The target is the antitoxin Xre/MbcA/ParS-like toxin-binding domain-containing protein.

Target sequence: MDILKLDTKTQSNLTLQLFKILENWHLEDIEQLKLLDLYGVIKPRHLCLYKNLYKLFDFDERLIKRTEIILGVSESLGTTFPINKEYGAIWLKRPVKKFKHKTPLELMLSGDTGMMRVWYFLDCTQGWKN

Starting nanobody, numbered sequentially along the chain: QVQLVETGGGLVQAGGSLRLSCAASGNLDGVLAMGWFRQAPGKQRELVAAIYLSGFLMYADSVKGRFTISRDNTKGSVYLQMNSLKPEDTAVYYCAARYILDDGRIYTYWGRGTQVTVSS

Co-folded model of the target and the binder:
Amino acid sequence: MDILKLDTKTQSNLTLQLFKILENWHLEDIEQLKLLDLYGVIKPRHLCLYKNLYKLFDFDERLIKRTEIILGVSESLGTTFPINKEYGAIWLKRPVKKFKHKTPLELMLSGDTGMMRVWYFLDCTQGWKN
Amino acid sequence: QVQLVETGGGLVQAGGSLRLSCAASGNLDGVLAMGWFRQAPGKQRELVAAIYLSGFLMYADSVKGRFTISRDNTKGSVYLQMNSLKPEDTAVYYCAARYILDDGRIYTYWGRGTQVTVSS
Repeated sequence: MDILKLDTKTQSNLTLQLFKILENWHLEDIEQLKLLDLYGVIKPRHLCLYKNLYKLFDFDERLIKRTEIILGVSESLGTTFPINKEYGAIWLKRPVKKFKHKTPLELMLSGDTGMMRVWYFLDCTQGWKN
Repeated sequence: QVQLVETGGGLVQAGGSLRLSCAASGNLDGVLAMGWFRQAPGKQRELVAAIYLSGFLMYADSVKGRFTISRDNTKGSVYLQMNSLKPEDTAVYYCAARYILDDGRIYTYWGRGTQVTVSS
């Protein structure tokens, strides 16, 4: 299955939105790199260069997929916790019974499968509605 | 500024098949995902299937194994092949596109919908 190429303007917009989300979740730089599957590729101290668009990500298929999931989780948290945006960040860090008392963040940090489990869990609350 | 036009809806007997098409036009540079939703009378609009830019696919449990979403990357067209149709699949089917705007907001464009009616 082919990936459509993103133009530079779209990649920059995605990058800025991505880090707005990750910072709103109060994640350490190492956690942000793990969610992006860039831990061990980009050093934590250099992550700020990408946040400011001084350096640009190479949006390959894997980074695009991680970005899509992060955007999806953020949107679903917004619909799940519409009054207080901070509850989404708190929910990510609290144990959930259906996840065998693991936190959603722990699942997401474990890789693609865990990230998808969290997104599917939240997507029952509507993912695409404006 | 994305416009979505659905075609392929109609009346079909249970067990039959239909293929829905969605033509997207306008500025497609910001499209992140396309998909199909459906709404039956008196029910909430629900996701049927989606295809993301990375190629990742999402299906509702009720349609897994019967419906297939696909995309023509060169035309910006998305298709829904619906096999083994049931009366419960009767609904208006809407094409949708997720789009990132210049200011970073993500917005969903919707088509007008196409009626699918499955008779027993």

All structures and outcomes here were predicted by computer, and none was measured.

## Variant 1: L53I and S54R

The CDR2 edits L53I and S54R were computed to be strongly unfavorable, so the starting design remained the baseline. L53 had nestled against the target's L4, L6 and I64, while S54 touched target K65. Both had hydrogen-bonded to target E68 through their backbones, and S54 through its hydroxyl too. The variant could not be placed reliably on the target, leaving no new contacts to interpret.

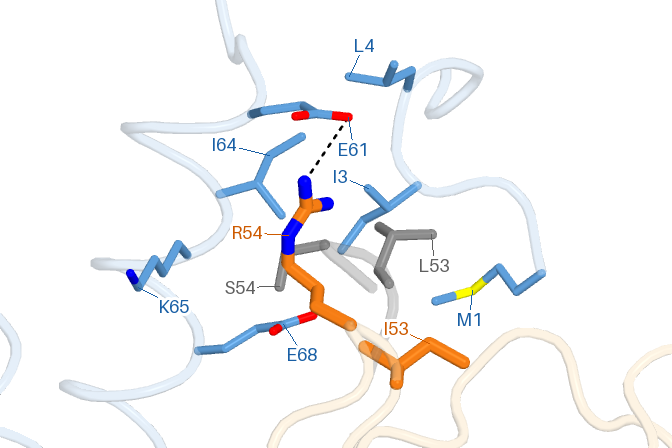
L53I and S54R, with old side chains in gray, new ones in orange and target residues, including L4, I64, K65 and E68, in blue. These views use one predicted model apiece and draw its polar contacts as dashes; a bond that most other predictions lack is treated as absent in the text.

## Variant 2: D29S

D29S, in CDR1, had a positive predicted effect and became the baseline. The aspartate had sat near the target's D7, putting like charges together. Serine instead hydrogen-bonded to D7, and swapping repulsion for attraction probably explains the gain. The binder's L28 and V31 also settled against the target's N-terminus, though contacts with target N130 were lost.

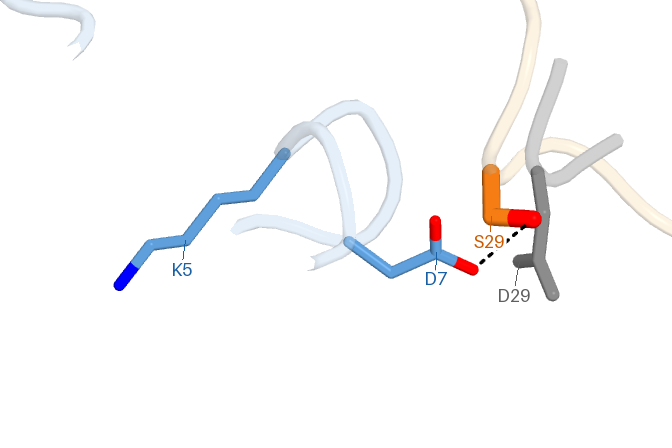
D29S beside target K5 and D7.

## Variant 3: I100V and I106L

With I100V and I106L in CDR3, the nanobody was more likely to bind, by the model, and both edits were carried forward. V100 kept isoleucine's contact with target L14 and added T10. L106 stayed against target L71 and also reached E75. Elsewhere, the binder's L32 shifted from target L14 to E68, and its S29 formed a backbone hydrogen bond with target D7. Reshaping these hydrophobic side chains may have improved the fit, but neither edit was tested alone.

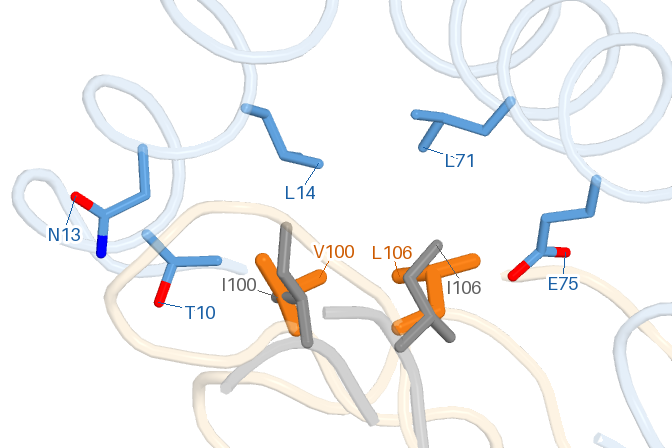
I100V and I106L with target T10, L14, L71 and E75.

## Variant 4: L101N and G104S

The predicted effect of L101N and G104S, both in CDR3, was strongly negative, and they were dropped. Position 101 only grazed target N13 before and after. Serine at 104 turned glycine's faint contact with N13 into a hydrogen bond to its backbone, but the binder's S29 loosened from target D7 and its L32 left target E68. The loop may have needed glycine's flexibility, although L101N could also be responsible.

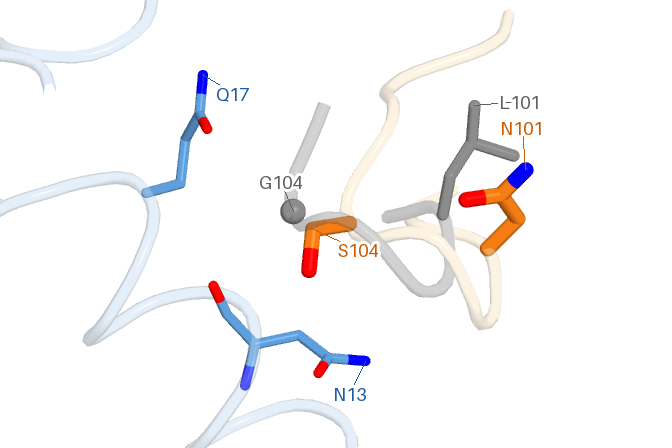
L101N and G104S near target N13 and Q17.

## Variant 5: Y52D

Y52D, in CDR2, made binding far less likely, by the model, and was not kept. The tyrosine had lain against the target's E68, W119 and W128 and hydrogen-bonded to W128. With aspartate, no dependable arrangement of the complex emerged. Losing a ring beside the tryptophans and placing a negative charge near E68 are both plausible causes.

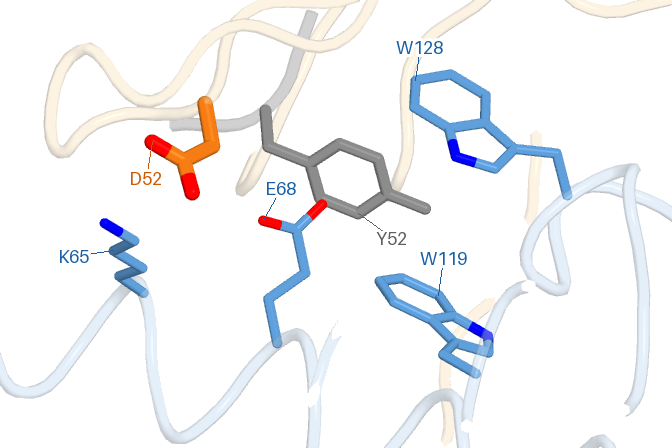
Y52D among target K65, E68, W119 and W128.

## Variant 6: G30H and D103T

G30H in CDR1 and D103T in CDR3 were computed to be favorable together, giving a new baseline. H30 skimmed the target's L6 and T10 as glycine had, and also D7. T103 brushed target N13 as well as Q17, which the aspartate had already approached. Meanwhile, the binder's L28 and N73 lost contacts with target L4. These contacts do not explain the gain or show which edit supplied it.

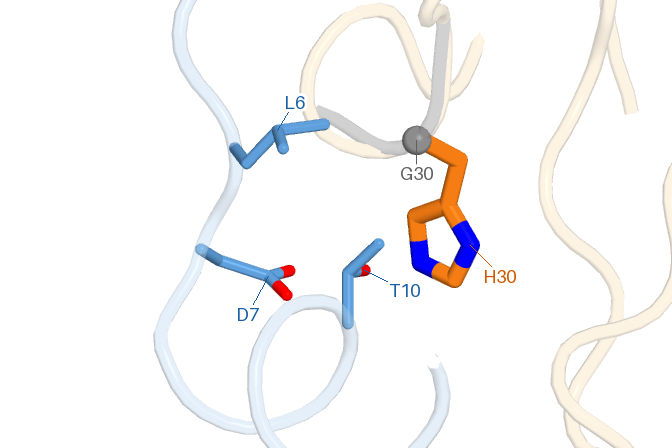
G30H near target L6, D7 and T10.

## Variant 7: F56H and A97W

Pairing F56H in CDR2 with A97W in CDR3 had a negative predicted effect, so the baseline stood. F56 had rested against the target's K65 and M116, whereas the smaller, more polar histidine kept only M116. Tryptophan at 97 made no more than alanine's glancing contact with target W128. The binder's framework also lost contacts with target I3 and L4, perhaps because the added bulk shifted the nanobody.

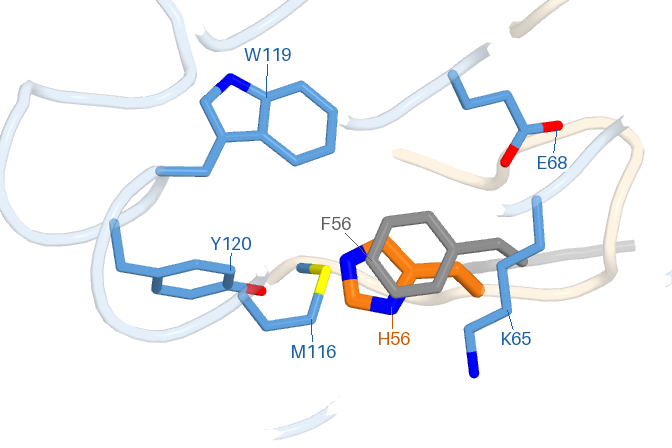
F56H with target K65, E68, M116, W119 and Y120.

## Variant 8: S29D and S54R

Reverting CDR1 with S29D while making S54R in CDR2 was computed to be very unfavorable, and both edits were discarded. D29 paired with the backbone of target K5 instead of D7. R54 reached target E61 but gave up serine's contacts with I64 and K65 and its hydrogen bonds to E68. The binder's L53 lost its bond to E68 too. Arginine might seem a natural partner for glutamate, but it was probably too long for this spot.

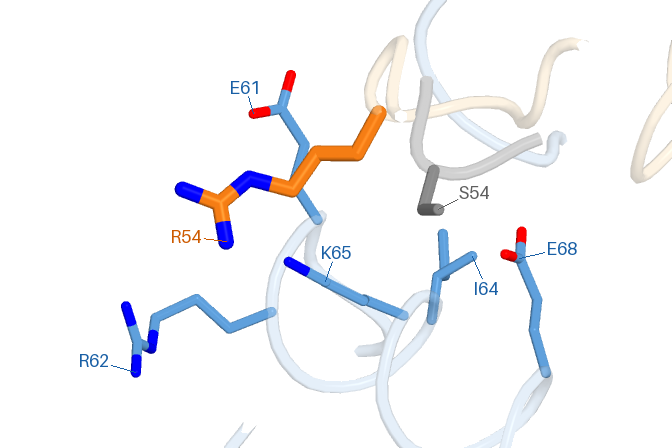
S54R with target E61, I64, K65 and E68.

## Variant 9: L32F and R98M

By the model, L32F in CDR1 with R98M in CDR3 was less likely to bind, and the baseline was retained. F32 extended leucine's contact with target E68 to L14, T67 and L71. M98 still lay against target G127 and W128, but lacked arginine's salt bridge to E75 and hydrogen bond to the G127 backbone. Those polar losses may have outweighed the extra packing, though the ring itself may also have been a poor fit.

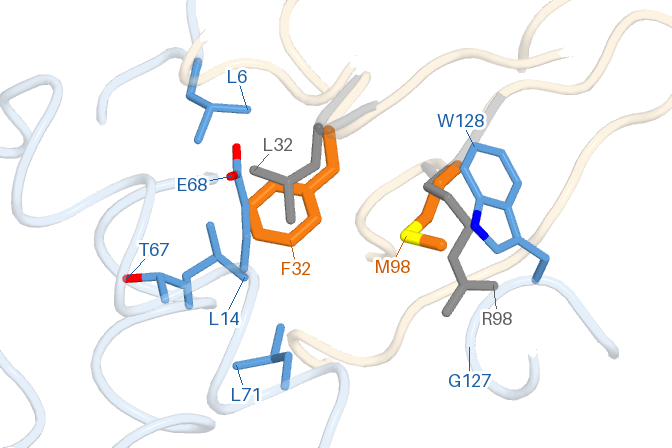
L32F and R98M with target L14, T67, E68, L71, G127 and W128.

## Variant 10: V31W and T108Y

V31W in CDR1 and T108Y in CDR3 had a large negative predicted effect and were set aside. V31 had brushed the target's L4 and L6, while W31 found no consistent partner. Y108 traded threonine's hydrogen bond to the target's W128 backbone for bonds to E75, G127 and N130. However, the binder's A50 came away from W128 and its L32 from target E68. The larger side chains may have made local contacts at the expense of the overall fit.

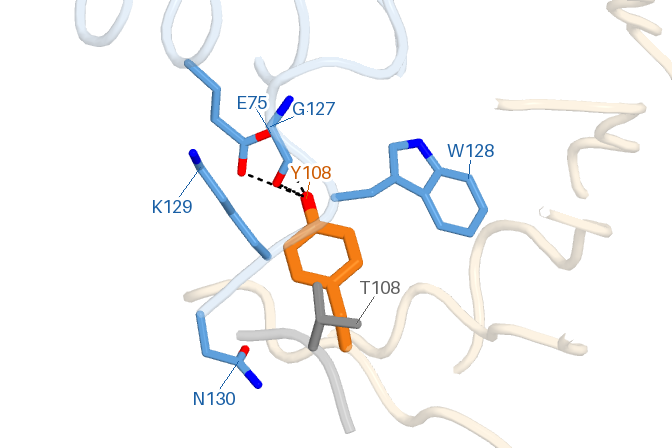
T108Y with target E75, G127, W128, K129 and N130.

## Variant 11: L32Y and G104L

The combination of L32Y in CDR1 and G104L in CDR3 was computed to be highly unfavorable and went no further. Tyrosine made only faint contact with target E68, where leucine had sat firmly. L104 grazed target Q17 and K20, losing glycine's proximity to N13, L14 and L71, and the binder's D102 lost its backbone hydrogen bond to N13. Either larger residue could have displaced its loop.

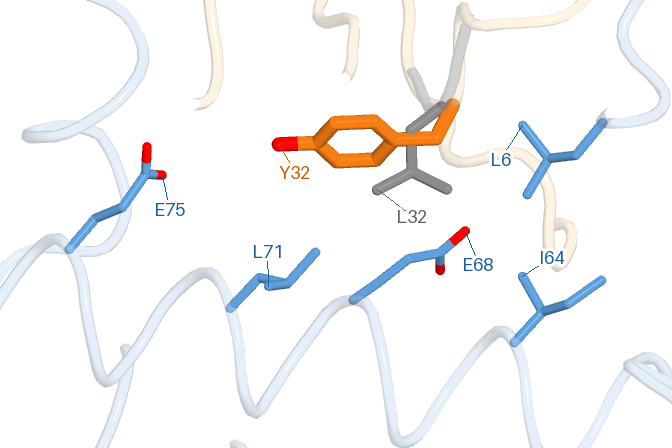
L32Y near target L6, I64, E68, L71 and E75.

## Variant 12: L28I and S54T

The predicted effect was negative for L28I in CDR1 with S54T in CDR2, leaving the baseline in place. I28 touched target I3 just as leucine had. T54 kept the target's I64 and K65 and added E61, but lost serine's backbone and side-chain hydrogen bonds to E68. Threonine's extra methyl group may have nudged the loop out of position.

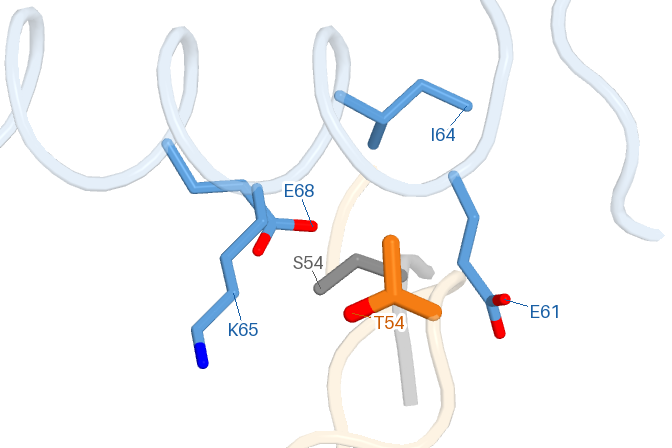
S54T with target E61, I64, K65 and E68.

## Variant 13: L32F and V100I

L32F in CDR1, this time with the CDR3 reversion V100I, was much less likely to bind, by the model, and was not adopted. F32 now only skimmed target E68, so its broad contacts in variant 9 did not recur. I100 added target L6 to valine's T10 and L14, while the binder's L28 lost target I3. The two enlarged side chains may have competed for neighboring space.

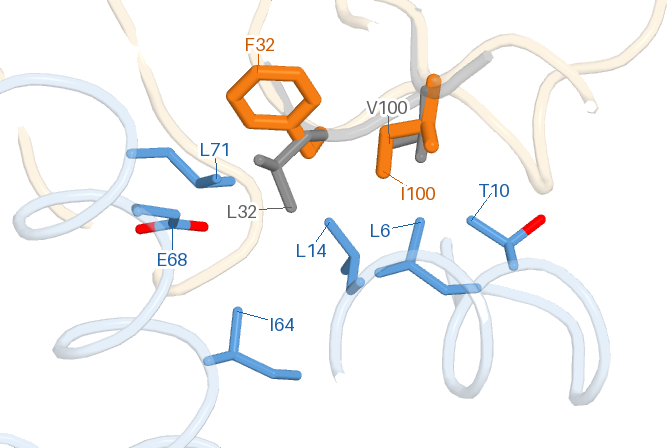
L32F and V100I with target L6, T10, L14, E68 and L71.

## Variant 14: M34L and G35S

M34L and G35S, at the end of CDR1, were computed to be roughly neutral, so the baseline stayed. Position 34 remained marginal to the interface, while S35 pressed more closely against target W128 than glycine had. The binder's A50 lost W128 and its R71 lost target L4, so gains and losses may have cancelled.

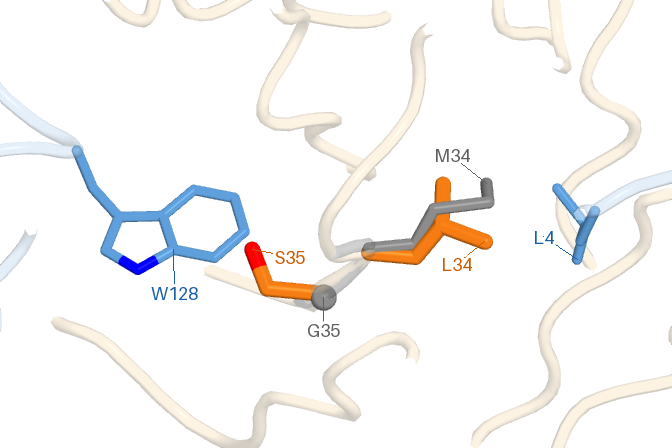
M34L and G35S with target L4 and W128.

## Variant 15: R105K

R105K, in CDR3, made little predicted difference and was not carried forward. Both arginine and lysine only brushed target Q17. A swap that preserved the charge at the edge of the interface probably had little to disturb.

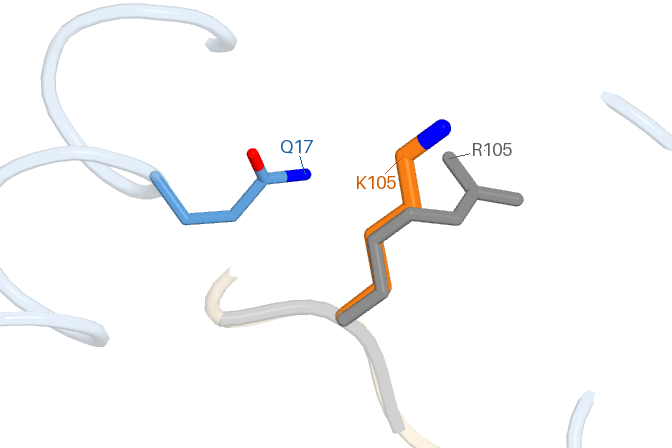
R105K beside target Q17.

## Variant 16: S54T and R105Y

Binding became far less likely, by the model, with S54T in CDR2 and R105Y in CDR3, and neither was kept. Y105 made firmer contact with target Q17 than arginine had and hydrogen-bonded to K20. T54 retained a side-chain hydrogen bond to target E68 this time, but again lacked serine's backbone bond. That recurring loss may matter, although it does not explain why this variant fell further than variant 12.

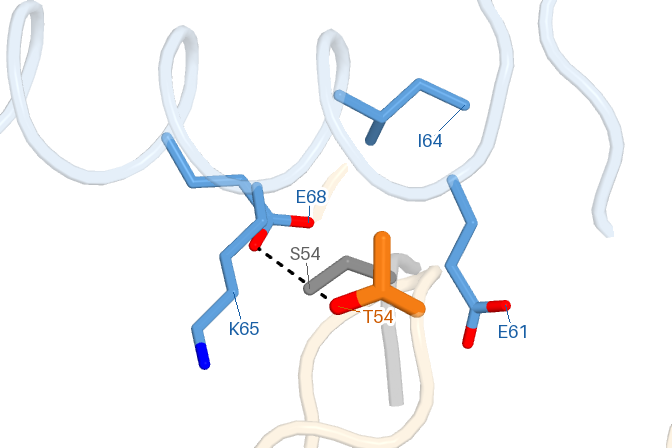
S54T among target E61, I64, K65 and E68.

## Variant 17: S29D and L53I

S29D in CDR1 with L53I in CDR2 was computed to be unfavorable, and the baseline held. D29 again left target D7 for K5, consistent with repulsion between the aspartates. I53 kept the target's L4 and I64 but lost leucine's contact with L6 and its backbone hydrogen bond to E68. Isoleucine branches closer to the backbone, which may suit this site less well, though the reversion at 29 could account for the decline by itself.

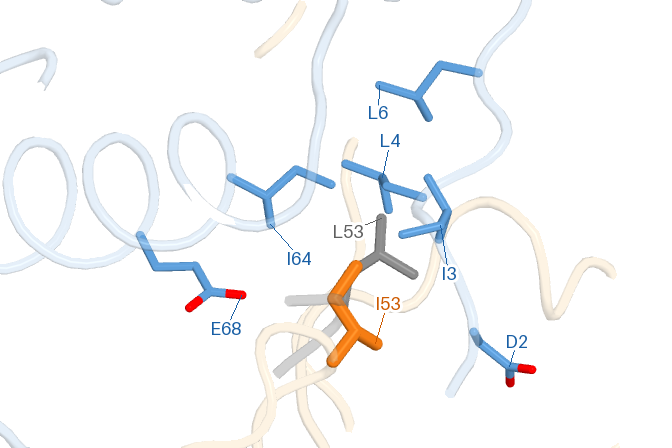
L53I with target L4, L6, I64 and E68.

## Variant 18: L32A

On its own, L32A in CDR1 had a strongly negative predicted effect and was not kept. Alanine only grazed target E68, and the rest of the loop shifted: the binder's S29 moved from target D7 to K5, and its L28 lost target I3. Leucine therefore seems to brace CDR1, with a fit that neither alanine nor the aromatic replacements reproduced.

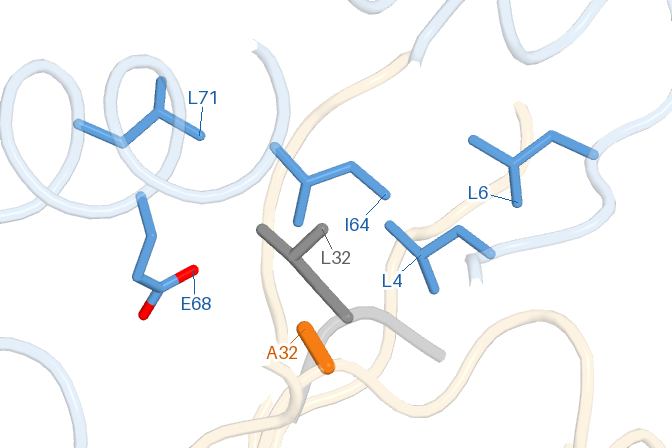
L32A near target L4, L6, I64, E68 and L71.

## What this target wants

The best design was the baseline from variant 6, carrying D29S, G30H, I100V, D103T and I106L. It had a confidently predicted interface and was far more likely to bind than the start, by the model.

Final sequence: QVQLVETGGGLVQAGGSLRLSCAASGNLSHVLAMGWFRQAPGKQRELVAAIYLSGFLMYADSVKGRFTISRDNTKGSVYLQMNSLKPEDTAVYYCAARYVLDTGRLYTYWGRGTQVTVSS

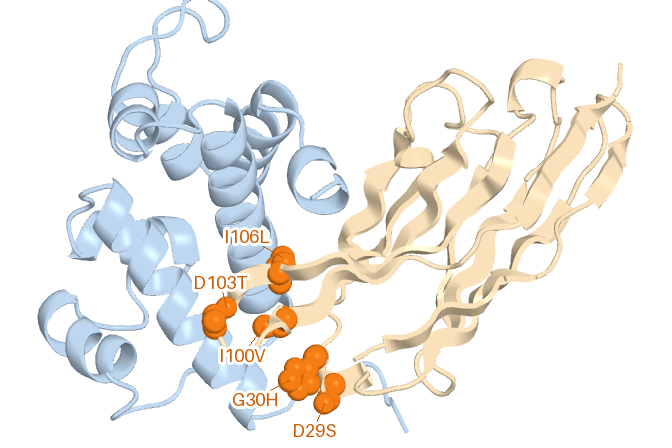
The final complex, with the target in pale blue, the binder in pale orange and side chains that differ from the start as orange spheres.

The predictions favor surrounding the target's W128 with the binder's aromatic Y52 and F37, small A33, A50 and A96, and R98 and T108. Tyrosine at 52 also reaches target W119, while arginine at 98 supplies a salt bridge to target E75. Around target E68, they favor leucine at binder positions 32 and 53 and a small serine at 54, preserving CDR2's backbone hydrogen bonds.

Near target D7, the model prefers an uncharged hydrogen-bond donor at binder position 29. Hydrophobic F56, V100 and L106 on the binder suit the target's M116, L14 and L71, respectively, though these positions were only edited in pairs. The same caveat applies to keeping H30, T103 and the flexible G104.

The clearest things to avoid, by these predictions, are aspartate at binder positions 29 or 52 and alanine at 32. Larger residues at 32, 54 and 104 also appeared only in unfavorable variants. Extra local contacts were a poor guide when they came at the cost of the binder's hold on target D7, E68 or W128.